# Design review: a minibinder for thioredoxin-dependent peroxiredoxin

Target, thioredoxin-dependent peroxiredoxin: MPLIEPGRKAPAFTLKDQHGTPHRLSDYAGRDVVLFFYPKDSTPGCTTEACGFEAARARFARHKAVVLGISILDEASKAKFADKHGLTFPLLADADHAVAEKYGVWQEKSLYGRKFMGIARTTYLIGGDGTVRQRWDTVKVKTHAEDVLGTLG

Starting binder: NEEKRYEFLDMAYEAFFGVLEYSKNHSVDEAIEIVEDIYEGIMKDEEIDEETKQEVRKEYEEAIKELKARQ

In silico complex, binder last:
């Protein structure tokens, strides 16, 4: 599946967060959604990225933007990640990577000549009409939340 | 360079997990071989500091333990 280009409709989903609460993309109609795909719970770069979004949460709210993290692994893994780092925004459990596939972020990676599948660290800004407004393919985890926030107008 | 160390750790942890997922529908022996190849590559890489290698070793040991339990 290719990455979703700006101007296209974001694929629909229903996923549960770290508390077992279901989230549908359509639940956020009328608000901007920052959907950030991160490779794996509790790793150092993913922690840096998620903590950055948490630190900026009030500022995203003032721009009427909702932040949703999404990755592989189950709800229990999301709960542990959130509890350890004080993350209060929803972390969505895409345990079978089906939503990551729809968004084109389930990709082949390589390390020391060996290949494996994983989530490409990618953020989608989805408008209240369900259309992708922007995509970040290259993410500097320490500044990413500020970079996204700076595009909200 | 801490950000580069974090990017590297993320990639290593993803790799071990990705091979674990691969093993659910494929050869566990092949998965063990892949994890060992990646681990050896990391441990022989002189550009990676010892603290990072120690963190990787912990994750590697968990991955191998899980794979061997599936044999």
């Amino acid at each position: 599946m290719p990455l979703i280009e700006p101007g296209r409709k974001a694929p629909a989903f229903t996923l549960k967060d770290q508390h077992g609460t279901p989230h549908r993309l359509s639940d956020y109609a009328g608000r901007d959604v920052v959907l950030f795909f991160y490779p794996k719970d509790s790793t150092p770069g993913c922690t840096t990225e998620a903590c950055g979004f948490e630190a900026a949460r009030a500022r995203f709210a003032r721009h009427k933007a909702v932040v949703l993290g999404i990755s592989i692994l189950d709800e229990a893994s999301k709960a542990k990640f959130a509890d350890k780092h004080g993350l209060t925004f929803p972390l969505l459990a895409d345990a079978d990577h089906a939503v990551a596939e729809k968004y084109g972020v389930w990709q082949e990676k390589s390390l020391y000549g060996r290949k494996f599948m994983g989530i490409a660290r990618t953020t989608y800004l989805i408008g209240g009409d369900g259309t992708v407004r922007q995509r970040w393919d290259t993410v500097k985890v320490k500044t990413h939340a500020e970079d996204v926030l700076g595009t909200l107008g | 360079n801490e950000e580069k160390r974090y990017e590297f750790l993320d990639m290593a942890y993803e790799a071990f997990f990705g091979v674990l997922e691969y093993s659910k529908n494929h050869s566990v022996d092949e998965a063990i071989e892949i994890v060992e190849d990646i681990y050896e590559g990391i441990m022989k890489d002189e550009e990676i500091d010892e603290e990072t290698k120690q963190e990787v070793r912990k994750e590697y040991e968990e991955a191998i333990k899980e794979l061997k339990a599936r044999q």

All structures and binding outcomes described here were predicted by computation, and none was measured.

## Design 1

The starting binder, the first baseline, received F to E at position 17, G to M at 18, I to V at 34 and I to L at 42. F17 had touched target K40, I72 and L73, I34 target R114, and I42 target Y112, while G18 had no stable partner.

The variant's predicted affinity stayed about level with the baseline, and the mutations were dropped. E17 gave up target I72 but formed a salt bridge with K40, and M18 reached target W106 and F116. V34 and L42 kept the old contacts. Gains and losses may have cancelled.

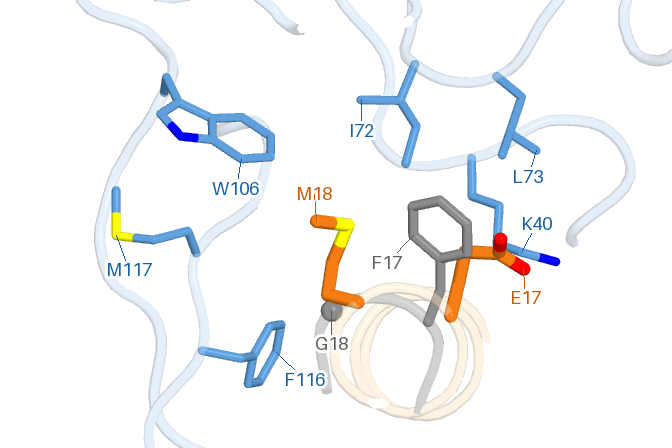
F to E at position 17 and G to M at 18 near target K40, L73, W106 and F116, with old side chains gray, new ones orange and target residues blue. In every panel, a dashed line is a polar contact in that particular model; some don't hold up in repeat predictions, and the text doesn't count them.

## Design 2

The mutations were Y to F at position 6, I to M at 38, I to A at 42 and I to Q at 48. Binder Y6 had rested on target P44, I38 on target L111 and R114, and I42 on target Y112, which binder I48 grazed.

With these, the modelled binder held the target less firmly. F6 spread onto target G45, T48, V141 and K142, but binder F8 and D45 stopped packing against target Y112, a loss that may have mattered more.

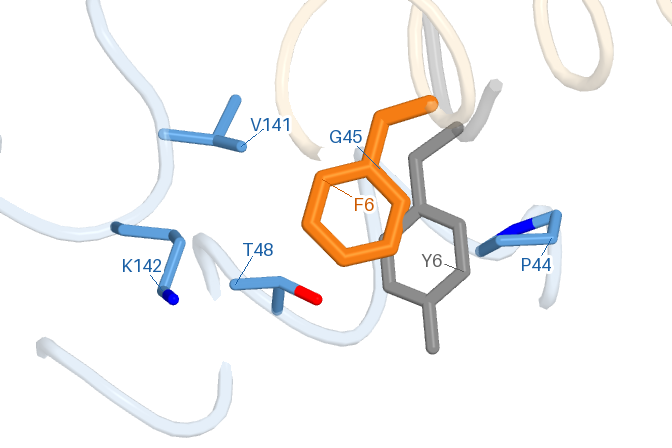
Y to F at position 6, with target P44, G45, T48, V141 and K142.

## Design 3

This design combined E to N at position 2, F to Y at 17, I to K at 34 and E to N at 59. E2 had formed a salt bridge with target K142, F17 had covered target K40, I72 and L73, and I34 had met target R114. E59 had no partner.

If tested, it was expected to come out behind the baseline. Y17 preserved its position's contacts, but N2 and K34 lost theirs, the lysine perhaps repelled by target R114.

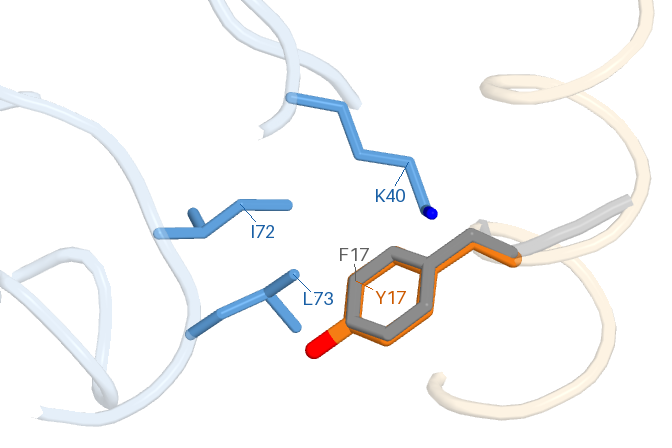
F to Y at position 17, with target K40, I72 and L73.

## Design 4

Here E to K at position 14, I to A at 38, D to E at 45 and E to I at the noncontacting position 59 were examined. E14 had touched target P39 and paired with K109, I38 had met target L111 and R114, and D45 had hydrogen-bonded to target Y112.

Predicted binding was greatly diminished. No reliable bound structure emerged, so contacts could not explain why, although placing lysine opposite target K109 was a plausible cause.

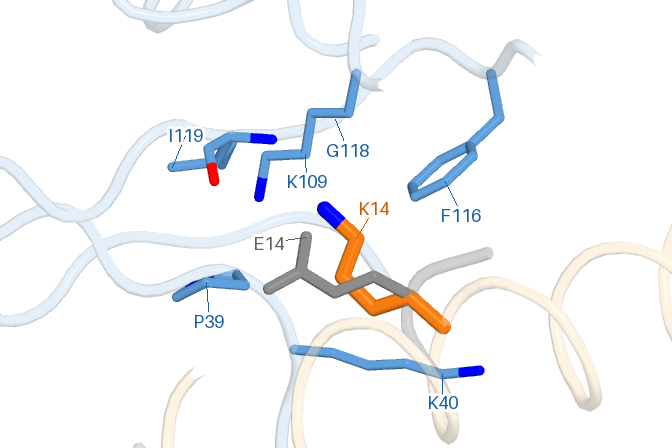
E to K at position 14, with target P39, K109 and F116.

## Design 5

The binder received L to K at position 9, F to D at 17, I to L at 34 and I to K at 42. On the target, the old residues had respectively touched P44, the K40/I72/L73 patch, R114 and Y112.

The computed result for binding was a large loss relative to the baseline, with no trustworthy complex to inspect. Putting charges at three hydrophobic contact positions may have been too costly.

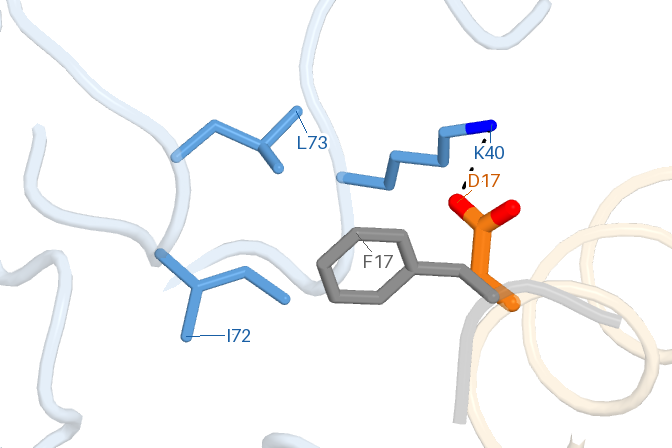
F to D at position 17, with target K40, I72 and L73.

## Design 6

The mutations were E to D at position 14 and D to W at 37. E14 had touched target P39 and formed a salt bridge with K109, and D37 had formed another with target R114.

The variant's predicted affinity sank far below the baseline. D14 kept its salt bridge but traded target P39 for F116. W37 lay against target R114 and hydrogen-bonded to the Y112 backbone, without the charge pairing. The shorter acid, the missing bridge or both could have been responsible.

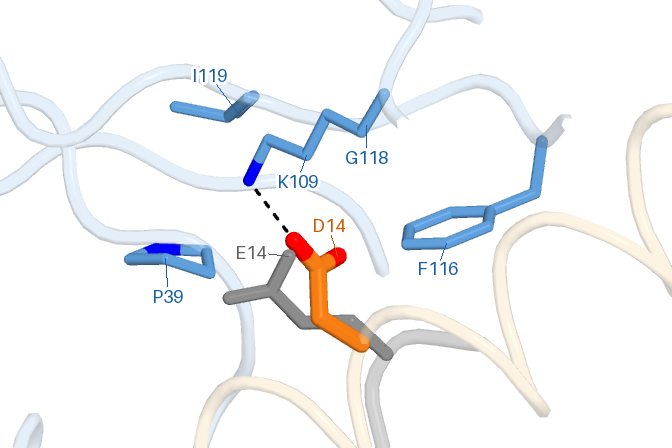
E to D at position 14, with target P39, K109 and F116.

## Design 7

This design paired I to A at position 42 with E to K at 62. I42 had leaned on target Y112, and E62, in the third helix, had made no lasting target contact.

With these mutations, the modelled binder held the target more firmly and became the baseline. A42 still touched target Y112 and K62 found no partner, so the contacts did not explain the gain.

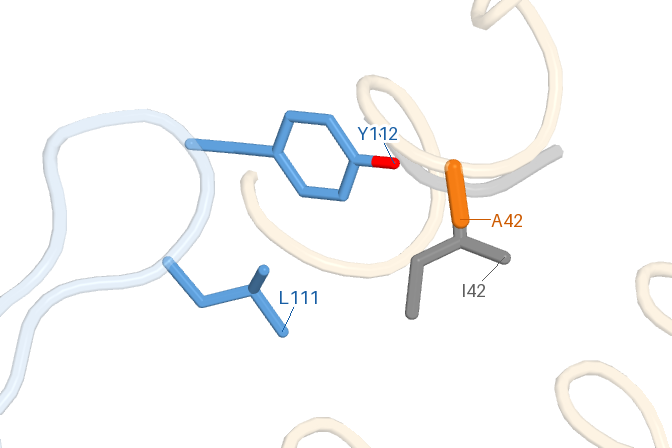
I to A at position 42, with target L111 and Y112.

## Design 8

The first helix received Y to L at position 6, M to L at 11, Y to M at 13 and G to M at 18. Y6 had touched target P44, M11 target K109, L111 and F116, and Y13 target T43 and P44. G18 had no steady partner.

It was expected to come out ahead of the baseline in a test, and all four mutations were carried forward. L6 added target G45 and T48, L11 and M13 kept the old contacts, and M18 reached target W106 and F116. Broader hydrophobic coverage probably helped, though no mutation was isolated and M18 had also appeared in the neutral design 1.

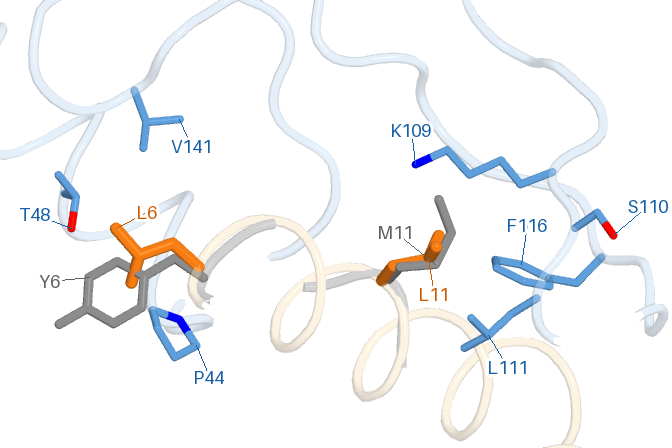
M to L at position 11 and Y to L at 6, with target P44, T48, K109, L111 and F116.

## Design 9

Here E to K at position 2 and D to P at 45 were examined. E2 had lain against target K142, and the binder's loop residue D45 had hydrogen-bonded to target Y112.

Predicted binding was diminished. K2 only brushed target K142, plausibly because of their like charges. Binder P45 and A42 both lost target Y112, and a replacement hydrogen bond from binder E47 apparently did not compensate.

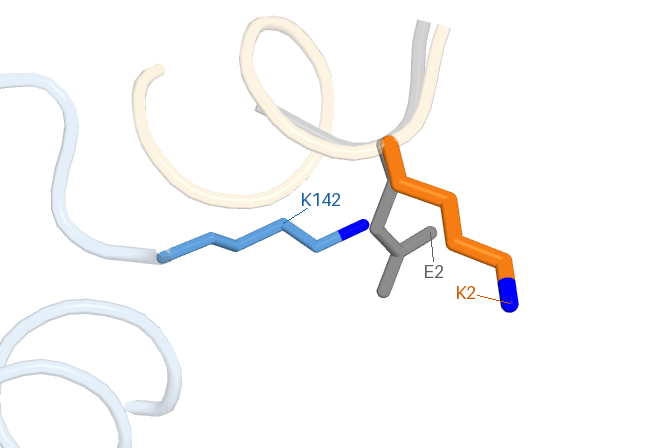
E to K at position 2, with target K142.

## Design 10

The mutations were A to V at position 12 and M to H at 13. A12 had grazed target L111, and M13 had covered target T43 and P44.

The computed result for binding was approximate parity, so the baseline stood. V12 remained peripheral and H13 kept only target T43. New contacts from binder F8 to target L111 and binder E14 to target P39 may have offset that loss.

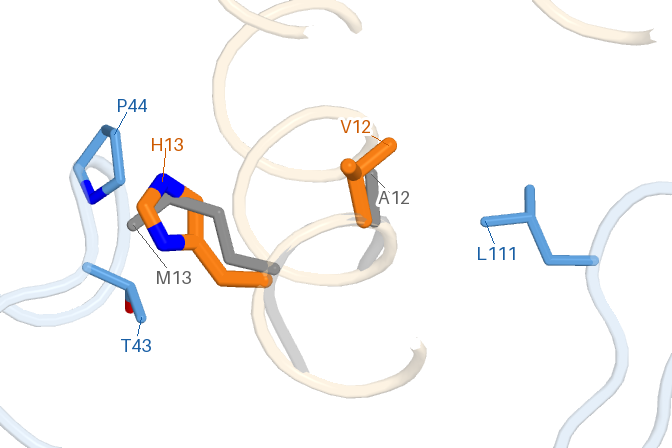
M to H at position 13 and A to V at 12, with target T43, P44 and L111.

## Design 11

This design combined F to H at position 8 and D to S at 10. F8 had rested on target Y112. D10 had hydrogen-bonded to target T43 and the backbone of G45 and C46, and formed a salt bridge with target R121.

The variant's predicted affinity fell below the baseline. H8 scarcely reached target Y112, and S10 kept only the bond to target G45. A short, neutral serine probably could not replace a carboxylate serving several partners, though H8 may have shared the blame.

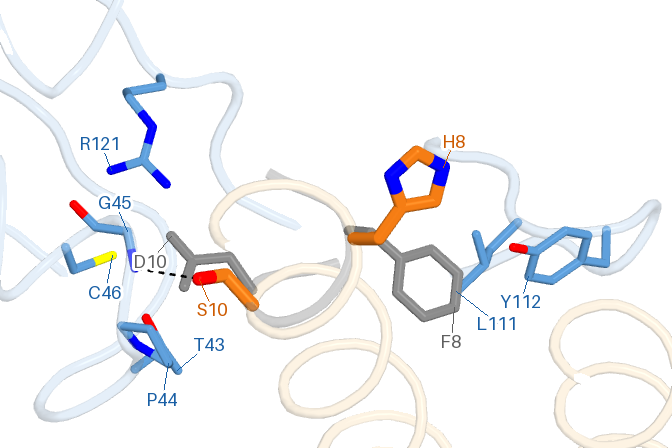
D to S at position 10 and F to H at 8, with target T43, G45, C46, Y112 and R121.

## Design 12

The binder received M to F at position 18 and A to G at 42. M18 had touched target W106 and F116, and A42 target Y112.

With these, the modelled binder held the target less firmly. F18 exchanged target W106 for M117, and G42 hardly met target Y112. The rigid ring may have fitted less well than flexible methionine, and glycine may have loosened the second helix.

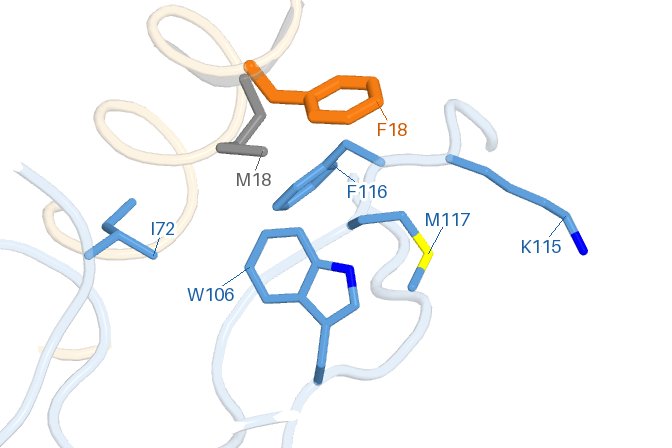
M to F at position 18, with target W106, F116 and M117.

## Design 13

The mutations were L to W at position 11, E to S at 14, F to D at 17 and I to M at 38. L11 and E14 had shared target K109 and F116, L11 and I38 had shared target L111, and F17 had covered target K40 and L73.

If tested, it was expected to finish far behind the baseline. W11 bonded to the target's S110 backbone but left L111, D17 paired with target K40 but left L73, and M38 kept its position's contacts. S14 lost the salt bridge to target K109. The new polar contacts apparently could not repay these losses.

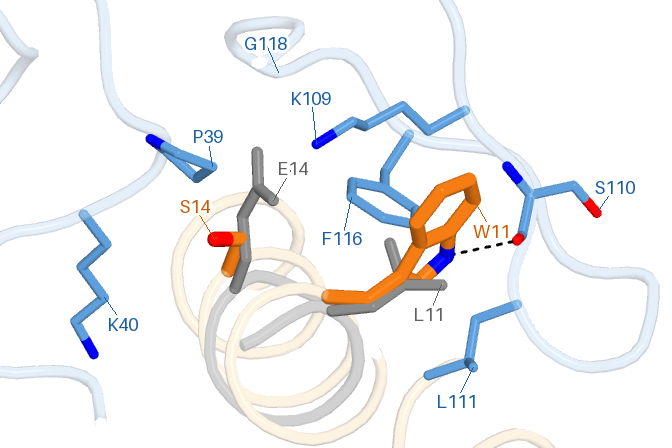
L to W at position 11 and E to S at 14, with target K109, S110, L111 and F116.

## Design 14

Here F to L at position 8, L to F at 9, E to Q at 14 and G to A at 41 were examined. F8 and, faintly, G41 had touched target Y112, L9 had met target P44, and E14 had paired with target K109.

Predicted binding was sharply diminished. L8 and A41 contacted target Y112 and F9 stayed on target P44, while Q14 offered target K109 a hydrogen bond in place of the salt bridge. Losing that charge was the likeliest cause, though it was not isolated.

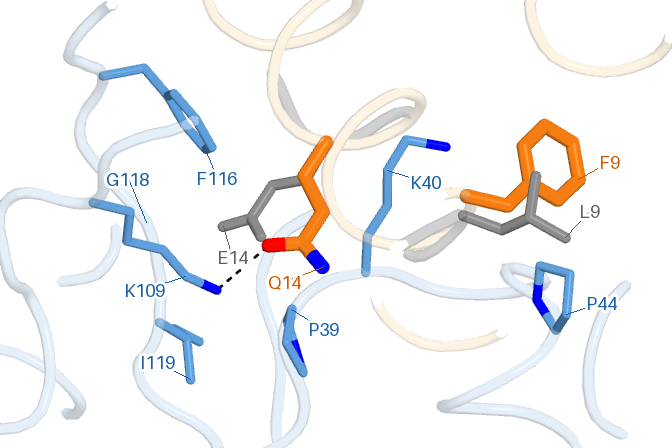
E to Q at position 14 and L to F at 9, with target P39, P44, K109 and F116.

## Design 15

This design paired L to Y at position 6 with L to F at 9. Both leucines had touched target P44, and L6 also target G45 and T48.

The computed result for binding was a loss relative to the baseline. Both rings kept those contacts and Y6 added target V141, but binder M13 lost target P44 and binder E3 stopped packing against target K142. Two aromatics may have crowded the proline.

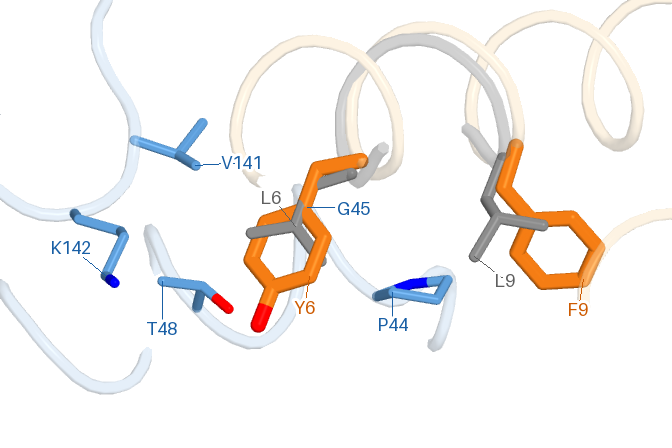
L to Y at position 6 and L to F at 9, with target P44, G45, T48 and V141.

## Design 16

The mutations were M to V at position 13 and A to L at 15. M13 had covered target T43 and P44, and A15 had sat against target F116.

The variant's predicted affinity dropped below the baseline. V13 lost target P44, L15 added target L111, and binder D37 no longer packed against target R114. Since design 10 had tolerated losing that proline contact, bulk at position 15 or valine's weak helix preference seemed likelier causes.

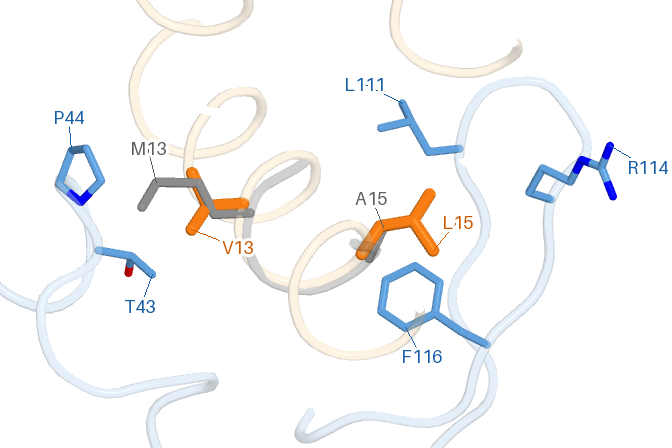
A to L at position 15 and M to V at 13, with target T43, P44, L111 and F116.

## Design 17

The binder received A to K at position 15 and A to N at 42. These alanines had touched target F116 and Y112, respectively.

With these mutations, the modelled binder held the target much less firmly. K15 moved to target L111, N42 had no stable partner, and binder E2 and E3 lost contacts along target K140 to K142. Larger polar side chains facing the two aromatic rings may have shifted the binder.

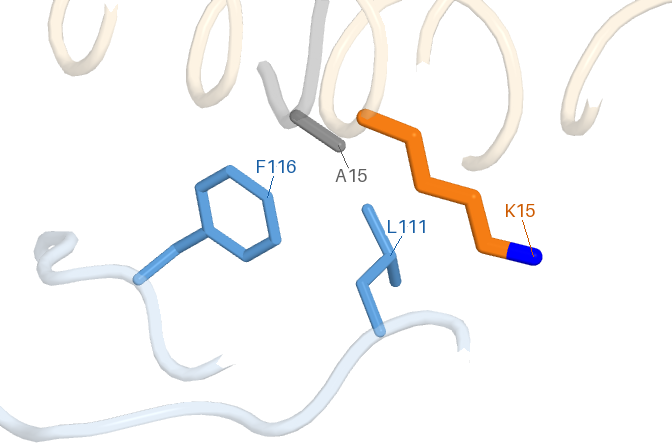
A to K at position 15, with target L111 and F116.

## Design 18

The mutations were E to K at position 2, L to R at 11, F to M at 17 and M to N at 18. E2 had touched target K142, L11 target K109, L111 and F116, F17 target K40 and L73, and M18 target W106 and F116.

If tested, it was expected to come out far behind the baseline. K2 sat near the like charge of target K142, R11 kept only target L111, M17 traded target L73 for I72, and N18 lost target W106. Repulsion and reduced hydrophobic packing probably acted together.

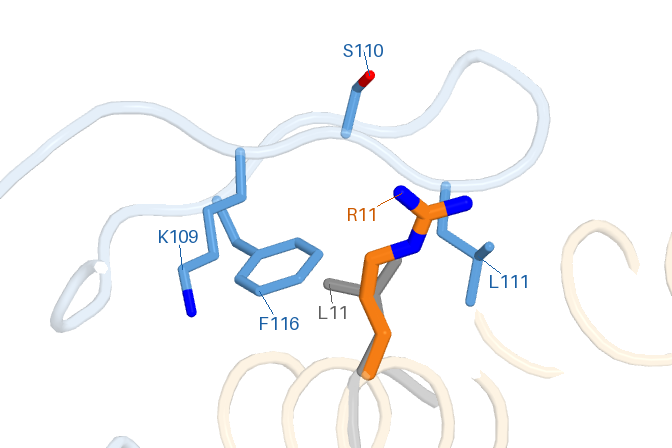
L to R at position 11, with target K109, L111 and F116.

## What the predictions favored

The best binder was design 8, which included the mutations of design 7: NEEKRLEFLDLAMEAFFMVLEYSKNHSVDEAIEIVEDIYEGAMKDEEIDEETKQEVRKEYEKAIKELKARQ

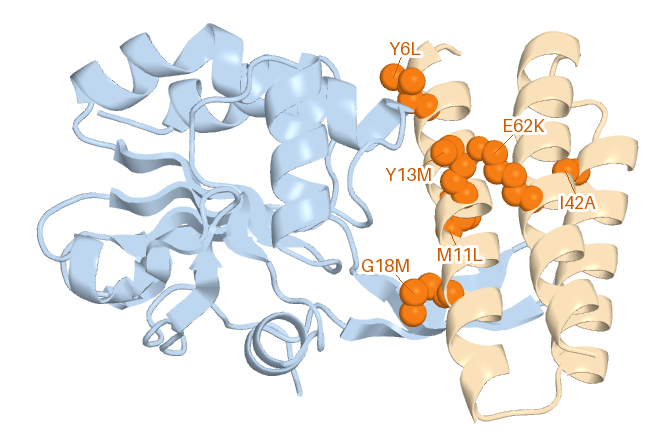
The final complex, with the target pale blue, the binder pale orange and side chains that differ from the start as orange spheres.

This binder had a confidently modelled interface and was predicted to bind better than the start. Because mutations always came in groups, preferences at single positions remained inferences.

The predictions favored two acids on the binder's first helix: D10 for target T43, G45, C46 and R121, and E14 for target K109. Every design replacing E14, even with aspartate, fared far worse. Around them, the preferred side chains were hydrophobic: L6 and L9 at target P44, L11 at target L111 and F116, M18 at target W106 and F116, and a small A15 against target F116. Positions 12, 13 and 17 tolerated some variation.

The favored binder also surrounded target Y112 with F8, a compact A42 and the hydrogen-bonding D45, and met target R114 with hydrophobic I34 and I38 and acidic D37. Its E2 and E3 lay against the target's K140 to K142 loop.

The predictions argued against positive charges facing target K109, R114 or K142, aromatic rings at both binder positions 6 and 9, larger residues at 15, and glycine or polar residues at 42.